Designing a minibinder against ribosomal protein bL12

The target is bL12, a protein of the large ribosomal subunit, from Protochlamydia amoebophila.

Target sequence: MSKKKTEELVDALSELTVLEMAELKTLLEDKWGVKAAAPVAVAAPAAGAPAAAVVESTDFQVTLTEAPADKKIGIIKVVREITGLGLKEAKDLVEAAPKELKPTAPKAEAEDIKKKIETAGGKVTLKGL

The 63-residue starting binder: SPPDEEDYRIMFLVIISEYLDSIAKIIKEGGGSPKFRKAIRKAQAKFIKELKELIKEIEKKRQ

Backbone model:
């Protein structure tokens, strides 16, 4: 019984050097259109005025509010790190944005999460609790 | 909704990207030959495991 084509692909990928794997990633990103997109031209909607009160909170709800398609892979990696979710679960969370990452986190942790996601190209909103 | 072709492509790229990150981190941290090779083999094993699991899921949906 011959190997399935998919098993042969796994074997071939296992044999690639690190340099070849990096090149493959770039080629796949280009072929599949997972690259930096042109900035989305959005009409700036009139946002409701935010509450003027300054609230000093010690715990925050962390919400992933935006995950651009061309940055999605990097954001999924960070979400997996932060939440410990599996691959599918983390991908589903990022694609469901806006979506809650953590119901509560201390200020320092919440700000670290925001920084990591924004460095990966996403947007995070912190809501004081 | 169930994953489509685009969803599986994204998951493939995440698996590849995490593998490359692991390798880069191991190279940056350096180390002796046995420790370095063991870390590389571990990263490769994780990569292959996740890749096989994703392909198995794809094959189930395309029956």

The site is mostly helical and has two parts. One is largely hydrophobic and includes target Val10, Leu13, Met21, Leu28 and Trp32. In the other, target Ile73, Ile76 and Leu87 lie among the positively charged Lys77, Arg80, Lys88 and Lys91. Both binder helices reach both parts. All structures and binding effects described here are computed, not measured.

Each candidate is made from, and compared with, the best design so far, called the template. Mutated residues always belong to the binder.

1. The first candidate changes isoleucine 16 to leucine, serine 17 to aspartate, glutamate 50 to tryptophan and leucine 51 to valine, and it ranks lower. In the template, Ile16 on helix 1 rests against target Met21 and Lys25, while Ser17 hydrogen-bonds to target Lys77. On helix 2, Glu50 pairs with target Arg80, and Leu51 covers target Val10 and Leu13. The candidate cannot be placed reliably, so it is unclear which disturbance matters.

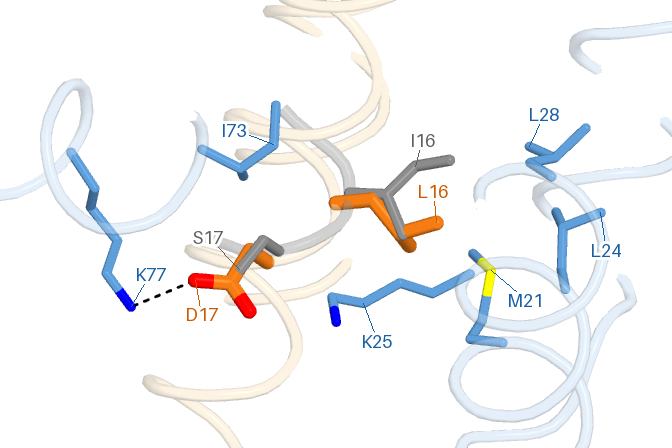
Serine 17 to aspartate and isoleucine 16 to leucine near target Met21, Lys25 and Lys77, with old side chains gray, new ones orange and target residues blue. These views use one predicted model apiece and draw its polar contacts as dashes; a bond that most other predictions lack is treated as absent in the text.

2. Combining isoleucine 16 to tyrosine, glutamate 50 to tryptophan and glutamate 59 to asparagine is computed to be unfavorable. No dependable pose emerges. Tyrosine may crowd target Met21, and the other mutations remove the charges that pair with target Arg80 and Lys4.

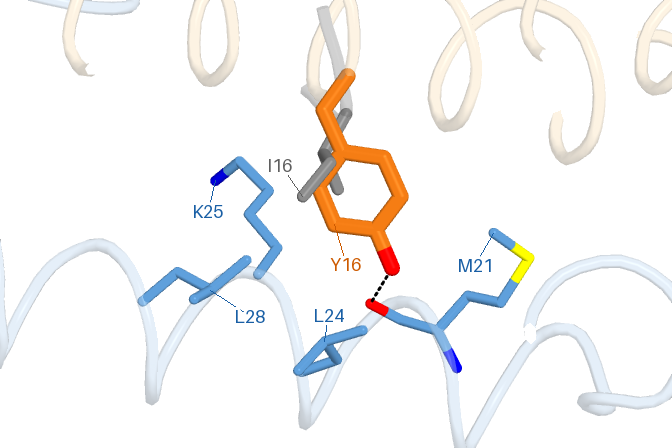
Isoleucine 16 to tyrosine, with target Met21, Leu24, Lys25 and Leu28.

3. Proline 3 to tryptophan leaves the ranking about level. Proline, at the start of helix 1, touches target Lys88, whereas the large indole finds no lasting partner. Contacts elsewhere are both gained and lost, and the template stays.

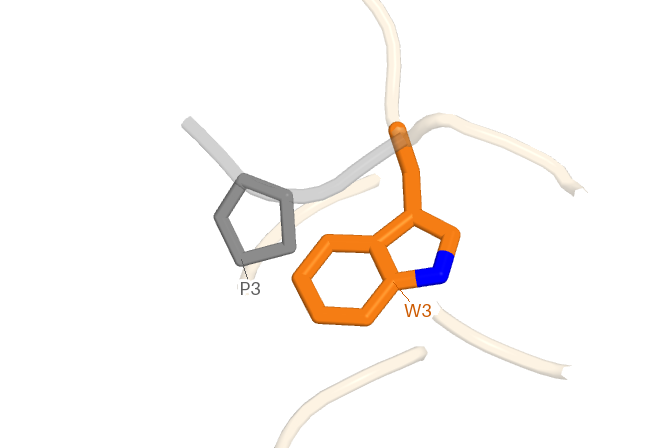
Proline 3 to tryptophan, with the old binder overlaid on the new pose and no target residue near enough to draw.

4. Arginine 9 to tyrosine, isoleucine 16 to tyrosine, glutamate 50 to tryptophan and glutamate 57 to glutamine make a poorer predicted binder. Its placement is uncertain, but it replaces a side chain lying against target Trp32 and removes the acids facing target Arg80 and Lys88. Every candidate with binder Trp50 has ranked lower, although each also alters position 16, so the effects cannot be separated.

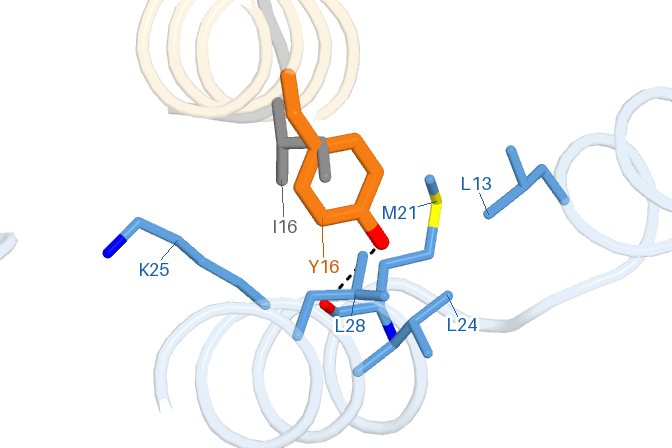
Isoleucine 16 to tyrosine among target Leu13, Met21, Lys25 and Leu28.

5. Aspartate 7 to arginine is predicted to be damaging. The aspartate, on helix 1, forms a salt bridge with target Lys91 while sitting near the like charge of target Glu95. Arginine yields no trustworthy pose, perhaps because it brings a long, positive side chain up to that lysine.

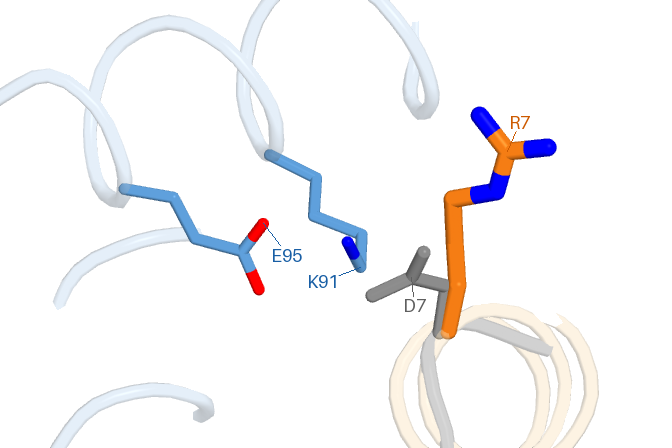
Aspartate 7 to arginine beside target Lys91 and Glu95.

6. Aspartate 7 to glycine ranks slightly higher and becomes the template. Glycine only grazes target Lys91, so the salt bridge appears dispensable, and its loss alone cannot explain the arginine result. A small neutral residue may suit this spot because it is repelled by neither target Lys91 nor Glu95.

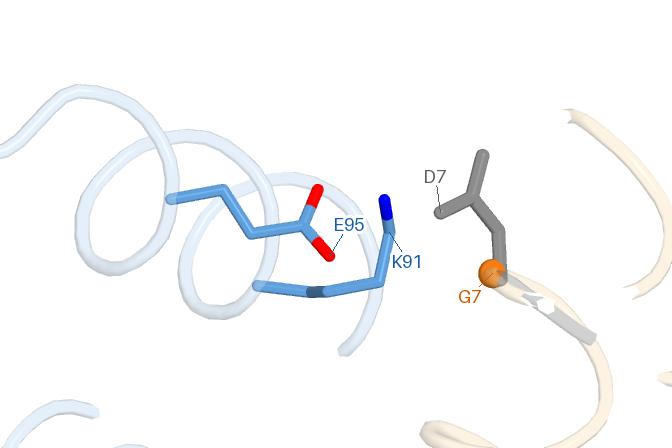
Aspartate 7 to glycine beside target Lys91 and Glu95.

7. Isoleucine 10 to glutamate is predicted to be tolerated, with no gain, and is not kept. This helix 1 position trades packing against target Lys72, Ile73 and Lys91 for a salt bridge to Lys72, and further ion pairs appear elsewhere. The lost packing and the nearby negative charge of target Glu95 may cancel those gains.

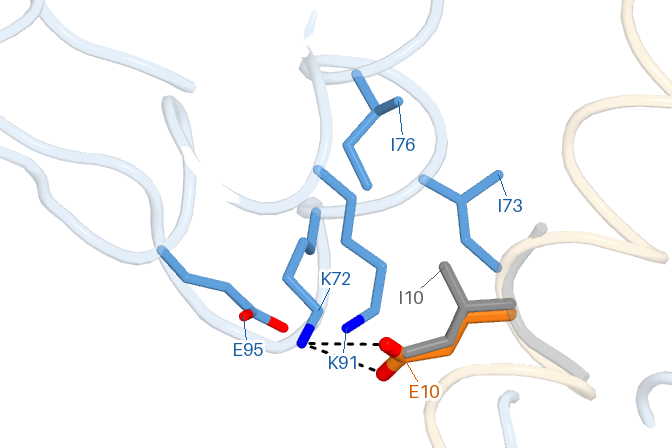
Isoleucine 10 to glutamate, with target Lys72, Ile73, Lys91 and Glu95.

8. With lysine 46 to arginine, glutamate 50 to aspartate and lysine 61 to alanine, all on helix 2, the candidate ranks about the same and is set aside. Little changes chemically at the interface. Position 46 remains positive near target Arg80, the shorter acid at 50 still reaches that arginine, and position 61 has no stable contact either way.

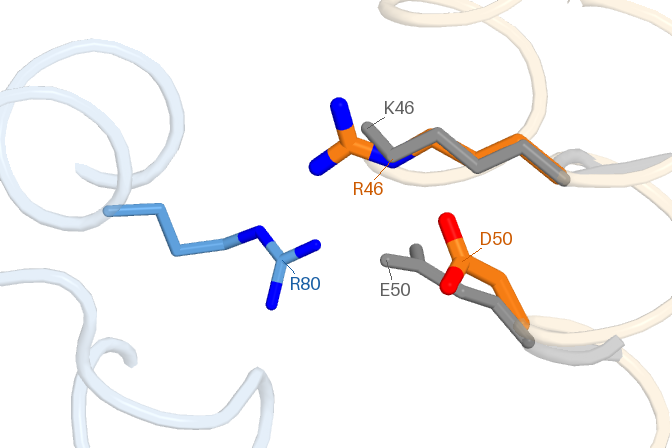
Glutamate 50 to aspartate and lysine 46 to arginine around target Arg80.

9. Alanine 24 to arginine, glutamine 44 to arginine and glutamate 50 to aspartate are together computed to be neutral, so the template stands. Binder Arg24 merely brushes target Ala22. Arg44 keeps glutamine's hydrogen bond to the backbone of target Ser14 and adds some packing there, while Asp50 again pairs with target Arg80.

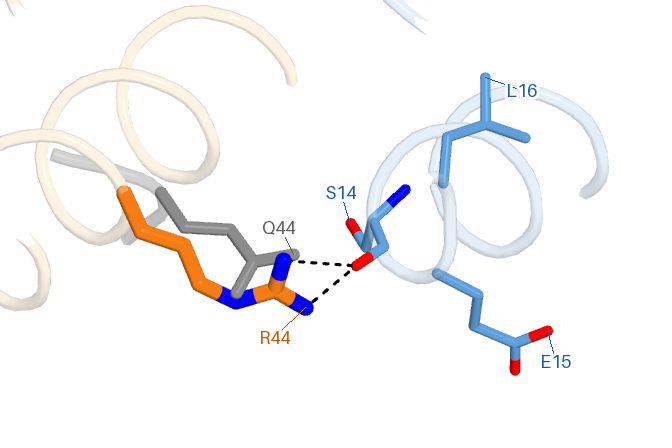
Glutamine 44 to arginine near target Ser14, Glu15 and Leu16.

10. Leucine 13 to isoleucine, glutamate 18 to aspartate, lysine 46 to arginine and glutamate 53 to valine together rank lower. Binder Ile13 retains leucine's contacts around target Leu28 and Trp32, and positions 46 and 53 neither gain nor lose partners. Asp18 on helix 1, however, loses the salt bridge to target Arg80 and scarcely reaches target Lys77. Shortening this acid is the likeliest cause, though it is not tested alone.

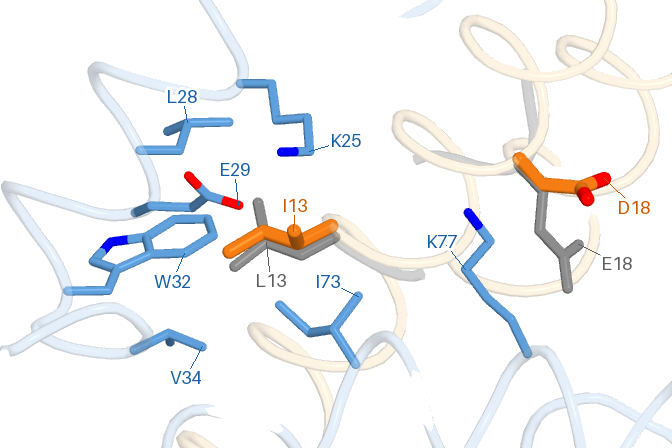
Leucine 13 to isoleucine and glutamate 18 to aspartate, with target Leu28, Trp32, Ile73 and Lys77.

11. Changing isoleucine 10 to aspartate, serine 17 to aspartate, tyrosine 19 to isoleucine and leucine 51 to isoleucine is computed to be unfavorable. The original residues touch target Ile73, Lys77, Met21 and Val10, respectively, among others, so both parts of the site are involved. Without a reliable model of the new complex, no single mutation can be blamed.

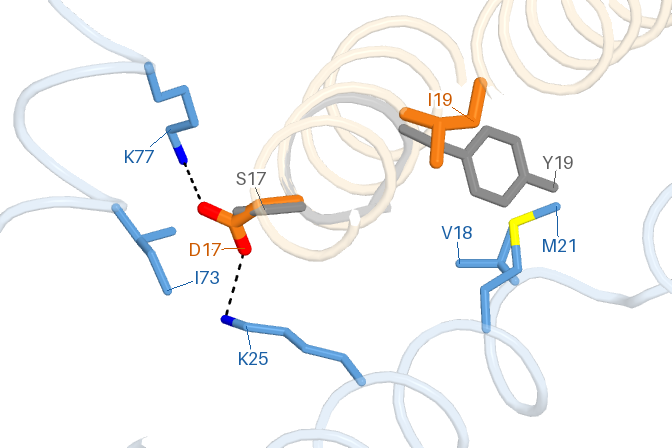
Serine 17 to aspartate and tyrosine 19 to isoleucine, with target Val18, Met21, Lys25 and Lys77.

12. Isoleucine 16 to methionine, leucine 20 to valine, isoleucine 55 to histidine and lysine 61 to tryptophan rank about level with the template and are not kept. The binder shifts: Met16 meets target Leu13 and Leu24 instead of Met21 and Lys25, and Trp61 finds target Val18. Val20 and His55 make only glancing contact. A similar rank can thus conceal a different interface.

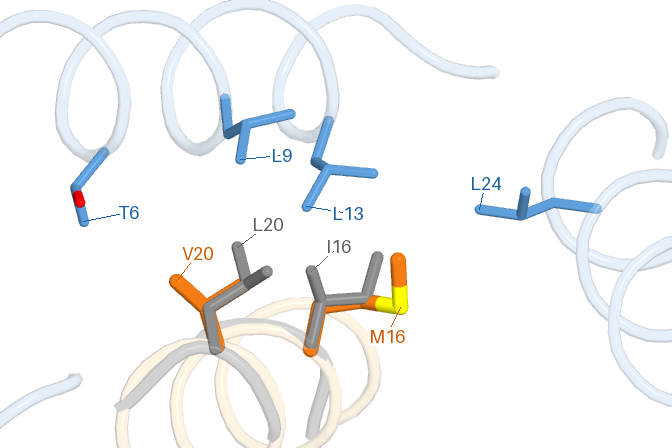
Isoleucine 16 to methionine and leucine 20 to valine near target Thr6, Leu9, Leu13 and Leu24, with the old binder overlaid on the new pose.

13. Lysine 46 to arginine alone is predicted to be tolerated, and the template is unchanged. Lysine sits near the like charge of target Arg80, while the new arginine has no persistent contact. Easing that proximity brings no evident benefit.

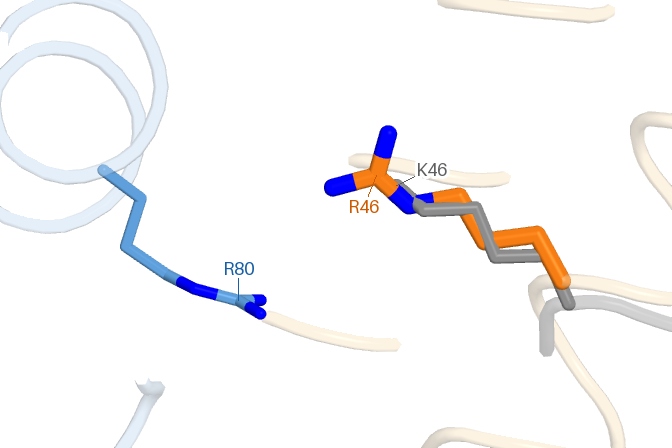
Lysine 46 to arginine, with target Arg80.

14. Phenylalanine 12 to leucine, isoleucine 16 to aspartate and glutamine 44 to threonine give a far poorer predicted binder. In the template, Phe12 nestles against target Leu13, Leu28 and Trp32, Ile16 meets target Met21 and Lys25, and Gln44 hydrogen-bonds to target Ser14. No reliable pose is found. Shrinking the aromatic residue and putting a charge on a hydrophobic face are plausible causes, since burying a carboxylate strips away its water, but threonine may also contribute.

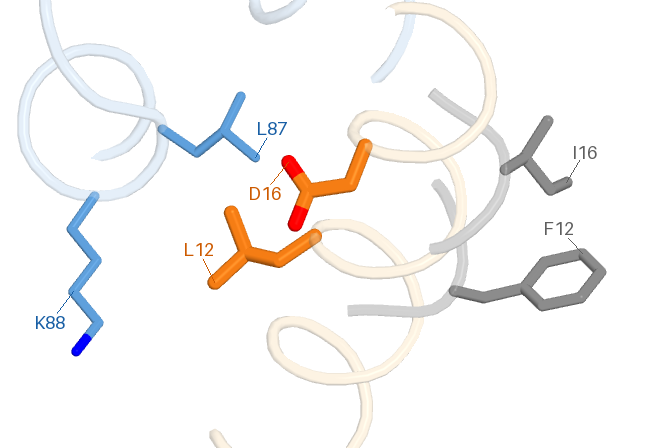
Phenylalanine 12 to leucine and isoleucine 16 to aspartate, with target Leu87 and Lys88 and the old binder overlaid on the new pose.

15. Leucine 13 to isoleucine alone is computed to be neutral and is not adopted. The isomer still lies against target Leu28, Glu29, Trp32 and Ile73, losing only Val34. This supports looking to the other mutations to explain candidate 10.

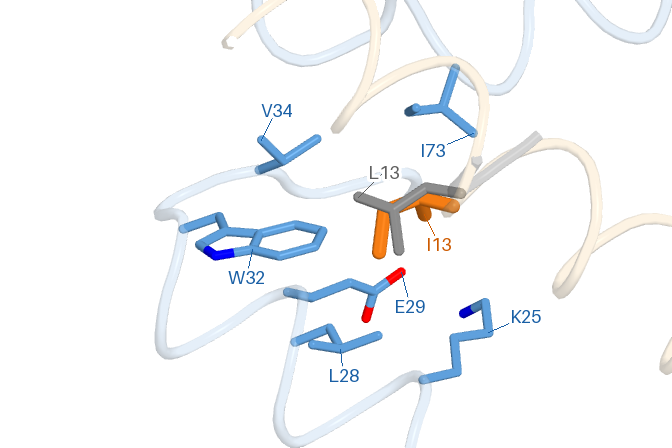
Leucine 13 to isoleucine among target Leu28, Glu29, Trp32, Val34 and Ile73.

16. Leucine 13 to isoleucine, valine 14 to serine, lysine 46 to arginine and lysine 61 to alanine rank slightly higher, and all enter the template. The binder settles differently. Val14 on helix 1 contacts target Ile73, Ile76 and Leu87, whereas the small polar serine lies against target Lys77, and binder Tyr8 now meets target Ile73. Ile13 stays by target Trp32, Arg46 is near target Arg80, and Ala61 remains off the interface. Serine is the only mutation not already seen in a neutral candidate, but the gain may depend on the combination.

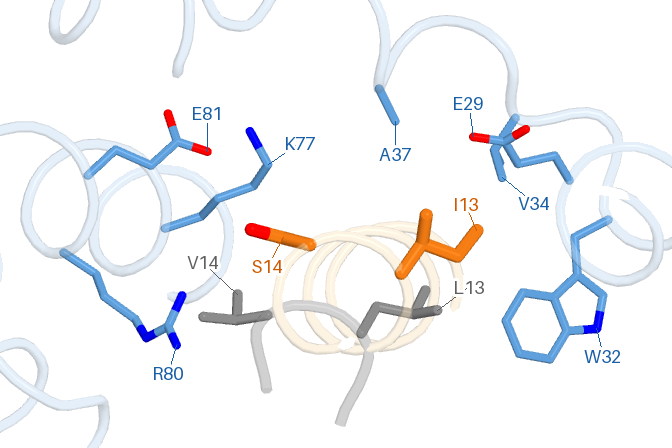
Leucine 13 to isoleucine and valine 14 to serine, with target Glu29, Trp32, Lys77 and Glu81.

17. Isoleucine 10 to glutamate, glutamate 50 to aspartate and glutamate 53 to valine are predicted to be advantageous and are carried forward. Binder Glu10 leaves target Val34 but stays against the positive Lys77. Asp50 keeps both the salt bridge to target Arg80 and a hydrogen bond to the backbone of target Leu87. Val53 offers a nonpolar surface to that leucine and also reaches target Lys88. Nearby, binder Arg46 gains hydrogen bonds to the backbone of target Gly84 and Leu85, and binder Lys49 pairs with target Glu89. Helix 2 seems to fit this loop region more closely. Each mutation appeared earlier in a level or poorer candidate, so the benefit probably depends on their combination or on the shifted pose.

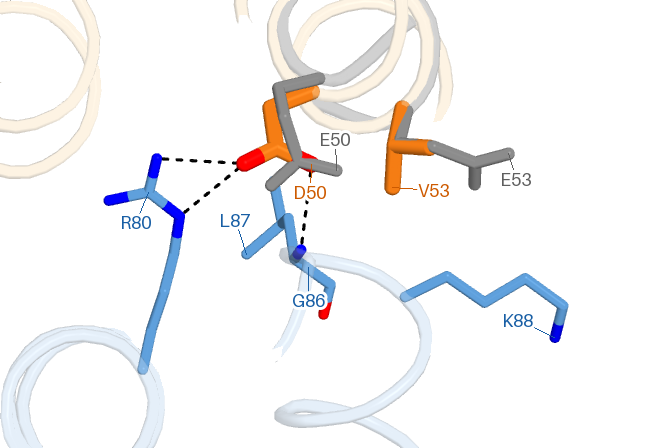
Glutamate 50 to aspartate and glutamate 53 to valine, with target Arg80, Gly86, Leu87 and Lys88.

Candidate 17 is the best design overall. It is a far better predicted binder than the start, though its interface is modelled with only moderate confidence.

Final sequence: SPPDEEGYREMFISIISEYLDSIAKIIKEGGGSPKFRKAIRKAQARFIKDLKVLIKEIEKARQ

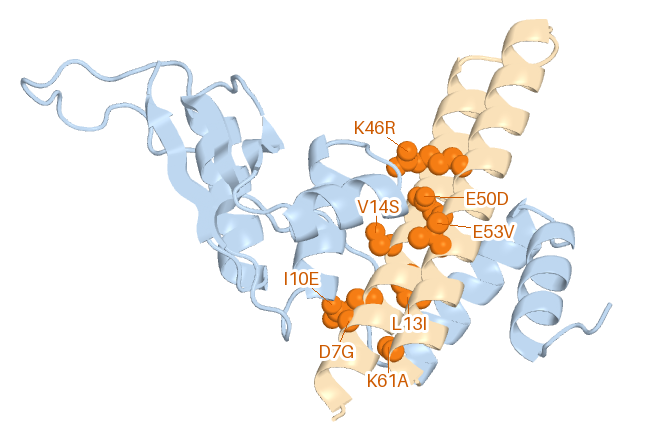
The final complex, with the target pale blue, the binder pale orange and side chains that differ from the start as orange spheres.

Against this target, the predictions favor a hydrophobic face with well-placed charges beside it. Binder Phe12 and leucine or isoleucine at 13 cover target Leu28 and Trp32. Binder Ile16, Tyr19, Leu20 and Phe47 surround target Met21, binder Leu51 and Ile55 meet target Val10, and binder Met11 reaches target Ile73, Ile76 and Leu87. Most of these roles are inferred from contacts rather than single mutations.

In the basic region, the predictions favor acids facing target Arg80: apparently the longer glutamate at binder position 18, while aspartate suffices at 50. Binder Gly7 helps slightly, and Glu10, Ser14, Arg46 and Val53 are supported only in combination. The predictions argue against arginine at 7 and, less certainly because other mutations came along, against aspartate or tyrosine at 16, aspartate at 17 or 18, leucine at 12 and tryptophan at 50.